Mutating an antibody against a HicA family toxin

The surface this antibody covers centres on a short loop between two strands, along with a second loop and the helices beside it. It belongs to the target, a bacterial addiction module toxin of the HicA family. All structures and effects on binding described here come from computational prediction, with no laboratory measurement behind them.

Target sequence: MPTPREHERFCRRDGWERVRGKGKHHKYYRKVMPDGSVKETQISHGNKEYSPGMWRMILKKQLQVTEDYFNKIK

Starting antibody Fv: VH: QVQLVQSGAEVKKPGASVKVSCKASGYTFTSNGMHWVRQAPGQGLEWMGRIVPDRNIIKYAPRLQDRVTMTRDTSTSTVYMELSSLRSEDTAVYYCARVDDNGGLAYWGQGTTVTVSS VL: DVVMTQSPLSLPVTLGQPASISCKSSQSLLSSSGNTYLHWFQQRPGQSPRRLIYKVSNRDSGVPDRFSGSGSGTDFTLKISRVEAEDVGVYYCMQSLYLPSTFGQGTRLEIK

The predicted pose of the binder on its target:
């Protein structure tokens, strides 16, 4: 399972922009798609791998990319 | 349930500017973009640009970027497209259209006819 | 810019017969999400465009099942199984994966 560091590195490599956080507890990244739809993802603090459930939600709901694509870019 | 209502027809002289409004209603708040597309008489559709209103993130078609300005008023759920230095070839119907979560331009305004003539 | 090429540009059809419209893109419309961002629109005379099909093959709400879309990569097709009088208009394909968004030239469908 990916770590928060790998998650953030993916965002930087895939052209996401850092958004000033809504608080001190999380980093947020945002990507405006060509059609004007907007995706947002939240980077957890710490260094531990995401749980399988958390990672599935991040991948499908926040990043909205295939796992193969994530692994290629990370 | 989403409805896009545009401002009325305009007649302009060459060299003038036009500003078309598009008001959204019935709208579940999303950050999705609003697009502008025009259609000259008897011609196809030309994409002009899009704005993400809540963050004011804008992209223009390269052919028009020196003459087009898109703005918004989030308090009234309205976006605007202004085209300056009008020419006769700018005569067209101007549409606003909104992307949905399925992709593509799901909702279209009724269109605003702009006629540029001397 | 991604070029979208439709054929035919004019499509006279006998009422009740099938119609088929081709759209080809100058590059793949497959995204990192696994979706293909090719959409079809209908514009009836004097009206705004209406989305018929999104992401290749998904019919919008209220679109009759006689409309279907297919294709992949760069080659796409819109089919009408039995043309009705209300189907008269111009049909456009559009890609929304790359900026600028681009449309095909349009296919004018008429009842002959």
């Amino acid at each position: 399972m990916p770590t928060p560091r790998e998650h953030e590195r993916f965002c930087r490599r895939d052209g996401w922009e850092r958004v000033r956080g809504k608080g001190k507890h999380h980093k947020y990244y945002r990507k405006v798609m060509p059609d004007g739809s907007v995706k947002e993802t939240q980077i957890s603090h710490g260094n531990k791998e995401y749980s399988p459930g958390m990672w599935r939600m991040i991948l499908k709901k926040q990043l909205q990319v295939t796992e193969d694509y994530f692994n290629k870019i990370k | 349930q989403v409805q896009l209502v545009q401002s009325g027809a305009e007649v302009k002289k060459p060299g003038a500017s036009v500003k078309v409004s598009c008001k959204a209603s019935g709208y579940t708040f999303t950050s999705n973009g609003m697009h502008w597309v025009r259609q000259a008489p008897g011609q196809g559709l030309e994409w002009m640009g899009r704005i993400v209103p809540d963050r004011n993130i804008i992209k223009y078609a390269p052919r028009l970027q020196d003459r087009v300005t898109m703005t918004r008023d989030t308090s009234t759920s309205t976006v605007y497209m202004e085209l300056s230095s009008l020419r006769s070839e700018d005569t067209a119907v101007y549409y606003c259209a909104r992307v949905d979560d399925n992709g593509g331009l799901a909702y279209w305004g009724q269109g605003t006819t702009v006629t540029v003539s001397s | 810019d991604v070029v979208m090429t439709q054929s035919p540009l004019s499509l006279p059809v006998t009422l009740g017969q099938p119609a088929s419209i081709s759209c080809k893109s100058s590059q793949s419309l497959l995204s990192s999400s696994g979706n293909t961002y090719l959409h079809w629109f209908q514009q009836r005379p004097g009206q705004s465009p209406r989305r018929l099909i999104y992401k290749v093959s998904n019919r919008d709400s209220g679109v009759p099942d006689r409309f279907s879309g297919s294709g992949s990569g760069t080659d796409f097709t819109l089919k009408i199984s039995r043309v009705e009088a209300e189907d008269v208009g111009v049909y456009y394909c559009m890609q929304s994966l790359y900026l600028p968004s681009t449309f095909g030239q349009g296919t004018r469908l008429e009842i002959k």

Antibody residues are marked HC (heavy chain) or LC (light chain) and numbered sequentially along each chain. At the start, HC Arg50, HC His35 and HC Gly33 hydrogen bond to the backbone of target Pro34, Asp35 and Gly36, respectively. Each candidate is compared with the template, the best design so far.

Q: What does HC R50K do in CDR-H2?

A: Predicted affinity falls, so the template stays. The arginine bonds to target Pro34 and rests against Gly36. The lysine version yields no reliable structure, which leaves the cause unclear.

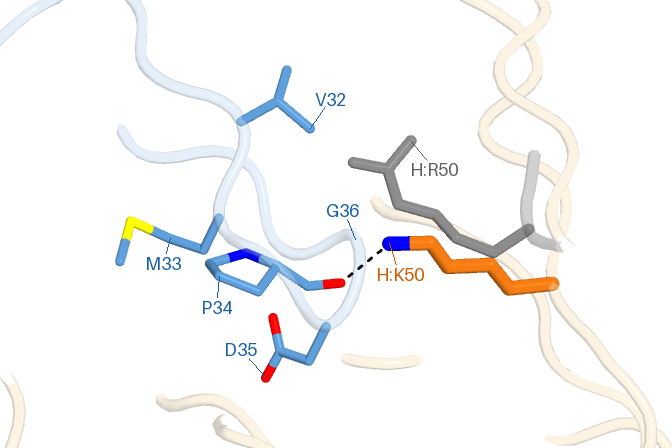
HC R50K beside target Pro34, Asp35 and Gly36, with the old side chain gray, the new one orange and the target blue. Throughout, dashed lines are the polar contacts of just the one model drawn; the description keeps to bonds found in a majority of the models.

Q: How does LC S32T fare in CDR-L1?

A: It is predicted to be neutral and is not kept. Threonine's extra methyl group turns a glancing contact with target Tyr69 into packing, without evident benefit.

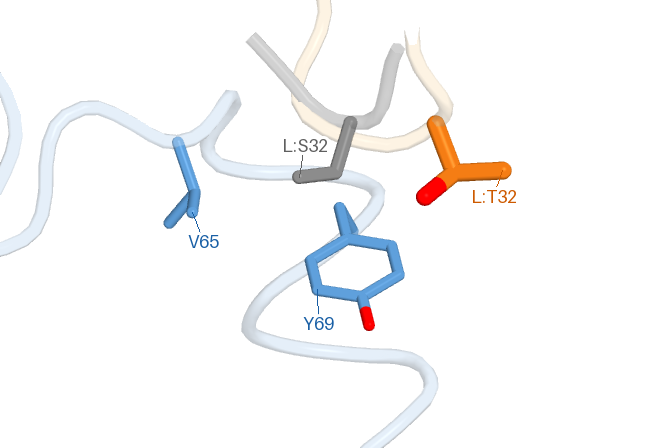
LC S32T with target Val65 and Tyr69.

Q: What about LC L99F in CDR-L3?

A: Predicted affinity holds steady, and leucine stays. It only grazes target Pro34, and the larger phenylalanine finds no lasting contact.

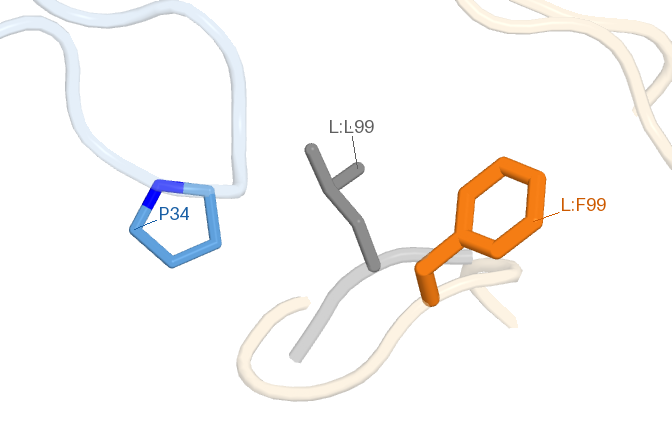
LC L99F with target Pro34.

Q: What follows from reversing a CDR-H3 charge with HC D101R?

A: Predicted affinity rises, and this candidate becomes the template. The aspartate has no stable partner, whereas the arginine uses its backbone to hydrogen bond to target Gln64. HC Asn32 meanwhile stops packing against target Ser37. Since the new bond comes from the main chain, the mutation may work by changing how the loop sits.

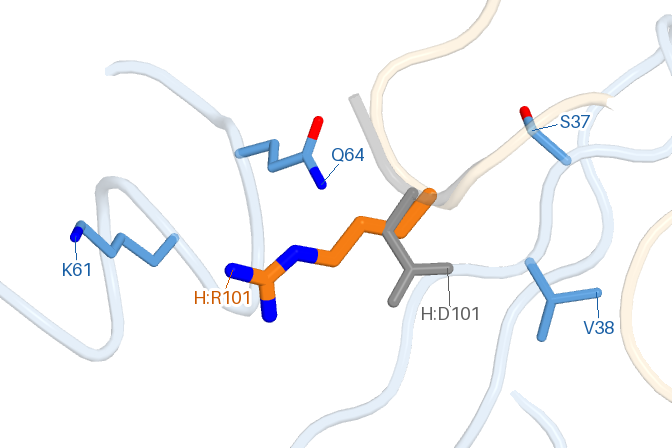
HC D101R with target Ser37, Val38, Lys61 and Gln64, the old binder overlaid on the new pose.

Q: How does HC V52T + LC S33R compare?

A: The pair is predicted to be neutral and is set aside. HC Thr52, like the valine, only brushes the target. LC Arg33 keeps serine's packing against target Val65 and Tyr69 and its backbone bond with Thr66. It adds a salt bridge to target Asp14 but approaches the positive Lys31, so attraction and repulsion may cancel.

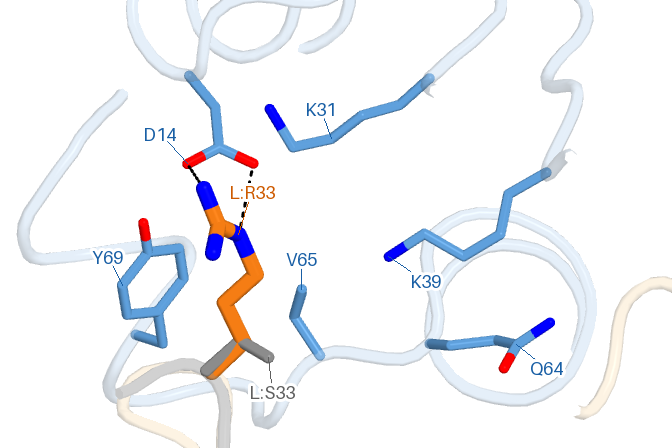
LC S33R with target Asp14, Lys31, Val65 and Tyr69.

Q: And LC S33E, with the opposite charge?

A: This is predicted to stabilize the complex and joins the template. The contacts with target Val65, Thr66 and Tyr69 are unchanged, so they do not explain the gain. A negative side chain plausibly suits nearby target lysines such as Lys31 and Lys39, although no salt bridge appears.

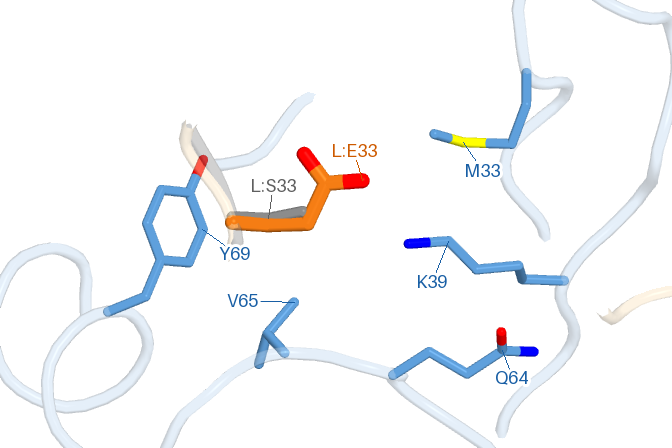
LC S33E with target Lys39, Val65 and Tyr69.

Q: What does LC S96K do in CDR-L3?

A: It is predicted to be deleterious and is dropped. Serine packs against target Asp35, while lysine instead bonds to the backbone of Pro34. Target Asp35 also loses its packing with HC His35 and HC Arg50 and its bond to the HC Gly104 backbone. The long side chain seems to unsettle its neighbours.

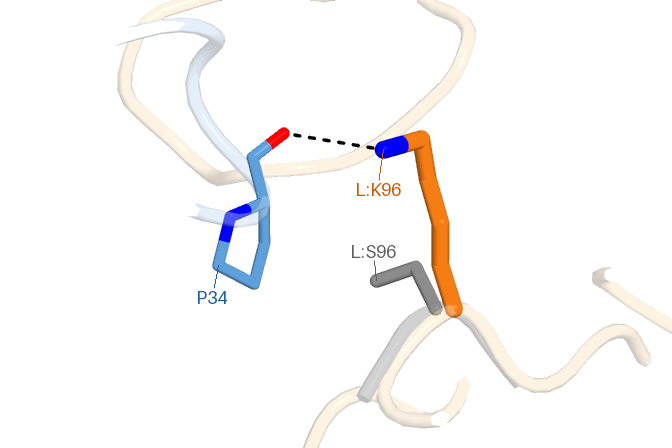
LC S96K with target Pro34, the old binder overlaid on the new pose.

Q: What comes of HC N102Y + LC S32K?

A: The combination is predicted to be beneficial, and both mutations carry forward. Two marginal contacts become packing: HC Tyr102 against target Gln64, and LC Lys32 against target Tyr69. An aromatic ring and a long aliphatic stem both offer more surface, but neither mutation can be credited alone.

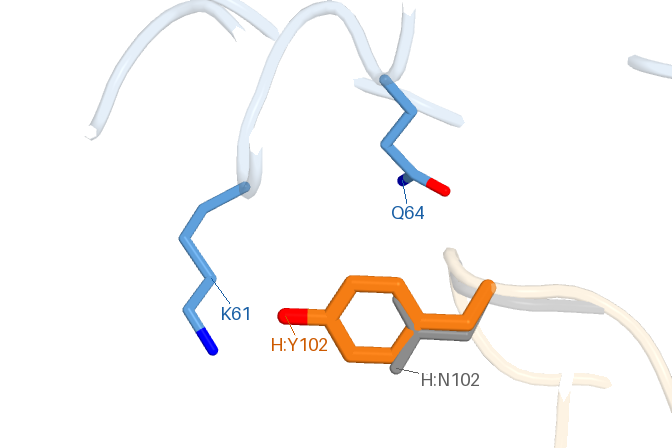
HC N102Y with target Lys61 and Gln64.

Q: How does HC V52N + LC E33V fare?

A: Predicted affinity falls sharply, and the template stands. The contacts do not show why. HC Asn52 turns a faint touch on target Gly36 into packing and a hydrogen bond, HC Arg50 also gains packing there, and LC Val33 keeps glutamate's contacts. Losing the negative charge or burying a polar amide could be costly, but the pair cannot separate these possibilities.

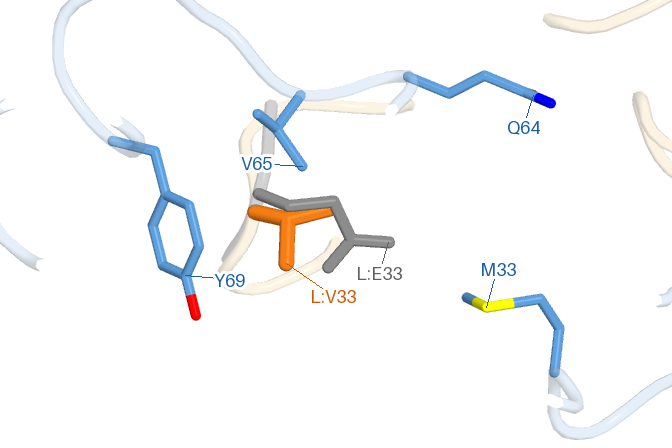
LC E33V with target Met33, Gln64, Val65 and Tyr69.

Q: What about the framework mutation LC Y54W?

A: It is predicted to be neutral, so tyrosine remains. Neither ring holds a contact with the target, and new packing of HC Val52 against target Val32 brings no apparent gain.

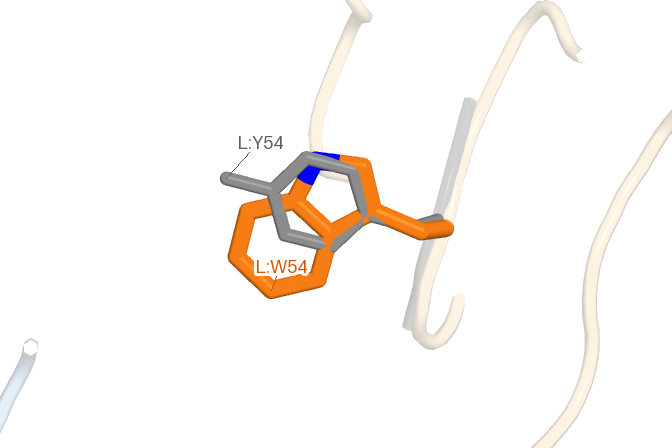
LC Y54W, with no target residue near enough to draw.

Q: What does LC S96K do on the current template?

A: It is predicted to destabilize the complex severely and is again rejected. This time lysine packs against target Asp35 as serine does, but the HC Gly104 backbone once more loses its bond to that residue. Two setbacks suggest there is little room here for a long, charged side chain.

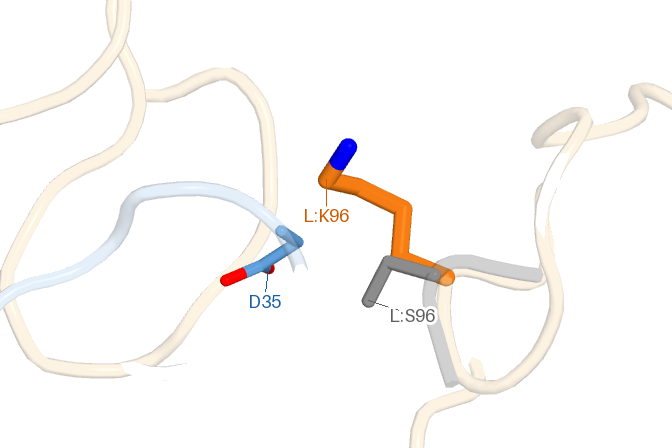
LC S96K with target Asp35.

Q: How does HC G33A behave in CDR-H1?

A: Predicted affinity is about the same, and glycine stays. Alanine preserves the backbone bond with target Gly36 and adds packing there, while HC Arg50 stops packing against target Asp35. The two changes may offset each other.

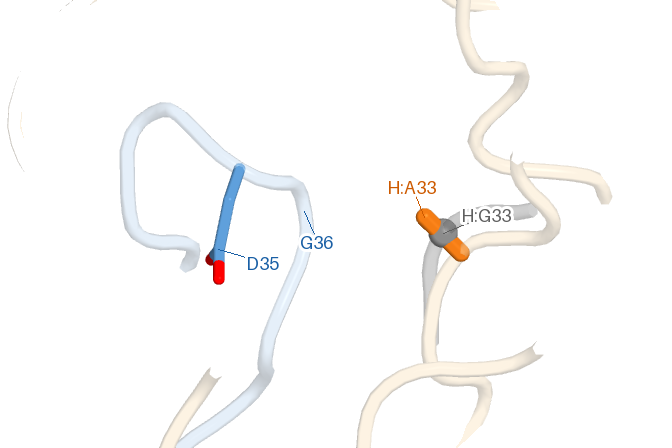
HC G33A with target Asp35 and Gly36.

Q: What happens with HC G103E + G104Y in CDR-H3?

A: Predicted affinity falls steeply, so both glycines remain. HC Glu103 loses glycine's light touch on target Asp35 and Ser37, and HC Tyr104 trades the backbone bond to Asp35 for a graze of Gln64. HC Arg101 and HC Tyr102 both let go of target Gln64, though the arginine gains a salt bridge to Glu40, and HC Arg50 shifts its packing from target Asp35 to Gly36. One or both glycines probably permit a loop shape that bulkier residues cannot adopt.

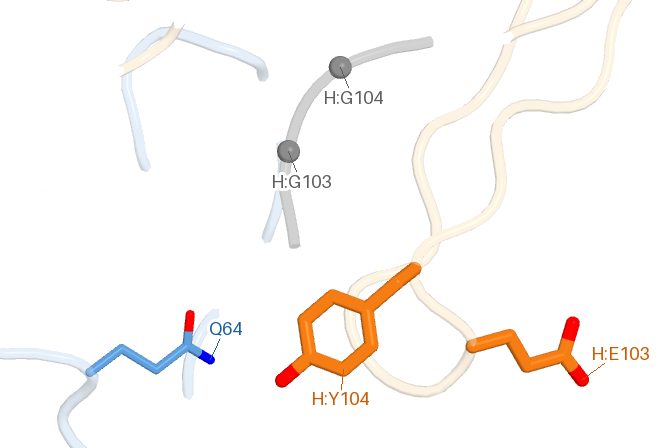
HC G103E + G104Y with target Gln64, the old binder overlaid on the new pose.

Q: What is the effect of HC R50L + LC Y37L?

A: Predicted affinity rises, and both mutations enter the template. HC Leu50 still packs against target Asp35 but gives up arginine's bond to Pro34. LC Leu37 loses tyrosine's slight contact with target Met33, and the HC Gly104 bond to Asp35 also goes, so that bond is evidently dispensable here. These losses do not explain the gain. Leucine may be cheaper to bury than the polar residues it replaces, though neither mutation is tested alone.

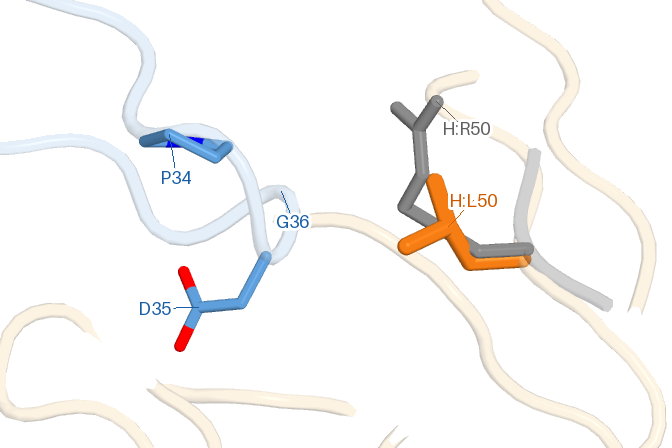
HC R50L with target Pro34, Asp35 and Gly36.

Q: What does HC T30V do in CDR-H1?

A: It is predicted to be neutral and is not adopted. Neither threonine nor the similarly shaped valine engages the target consistently.

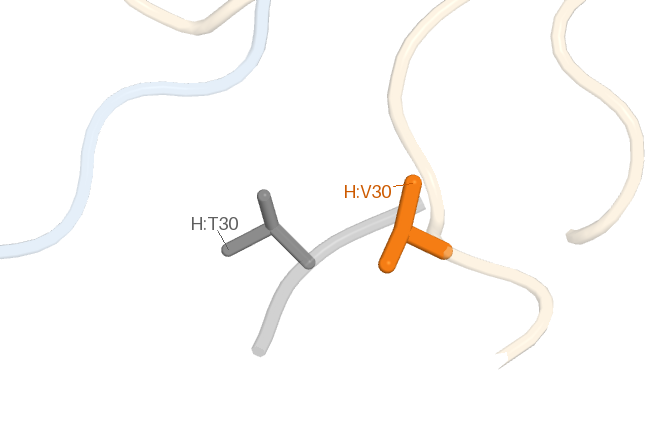
HC T30V, the old binder overlaid on the new pose, with no target residue near enough to draw.

The best design carries HC R50L + D101R + N102Y and LC S32K + S33E + Y37L, and its predicted affinity is far above that of the starting antibody.

Its sequence: VH: QVQLVQSGAEVKKPGASVKVSCKASGYTFTSNGMHWVRQAPGQGLEWMGLIVPDRNIIKYAPRLQDRVTMTRDTSTSTVYMELSSLRSEDTAVYYCARVDRYGGLAYWGQGTTVTVSS VL: DVVMTQSPLSLPVTLGQPASISCKSSQSLLSKEGNTLLHWFQQRPGQSPRRLIYKVSNRDSGVPDRFSGSGSGTDFTLKISRVEAEDVGVYYCMQSLYLPSTFGQGTRLEIK

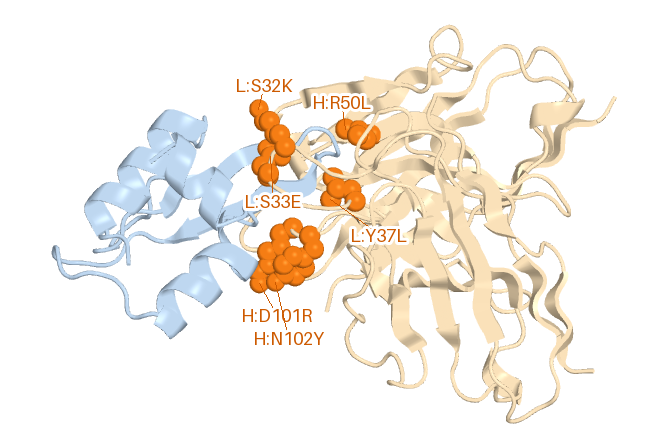
The final complex, with the target pale blue, the antibody pale orange and the mutated side chains as orange spheres.

The predictions favor a binder that grips this target's backbone in two places. In the confidently modelled final interface, HC His35, HC Gly33 and HC Asn32 bond to target Asp35, Gly36 and Val38, with hydrophobic HC Leu50 and HC Val99 packing alongside and HC Arg55 forming a salt bridge to target Glu17. At the second loop, HC Arg101, HC Tyr102, LC Asn35 and LC Lys55 surround target Gln64, while LC Glu33 holds target Val65, Thr66 and Tyr69.

The clearest predicted preferences are arginine at HC 101 and glutamate at LC 33. Tyrosine at HC 102 with lysine at LC 32, and leucines at HC 50 and LC 37, are supported only as pairs. The predictions favor keeping LC 96 small and HC 103 and 104 as glycines, and they disfavor lysine at HC 50 or LC 96, as well as HC V52N + LC E33V.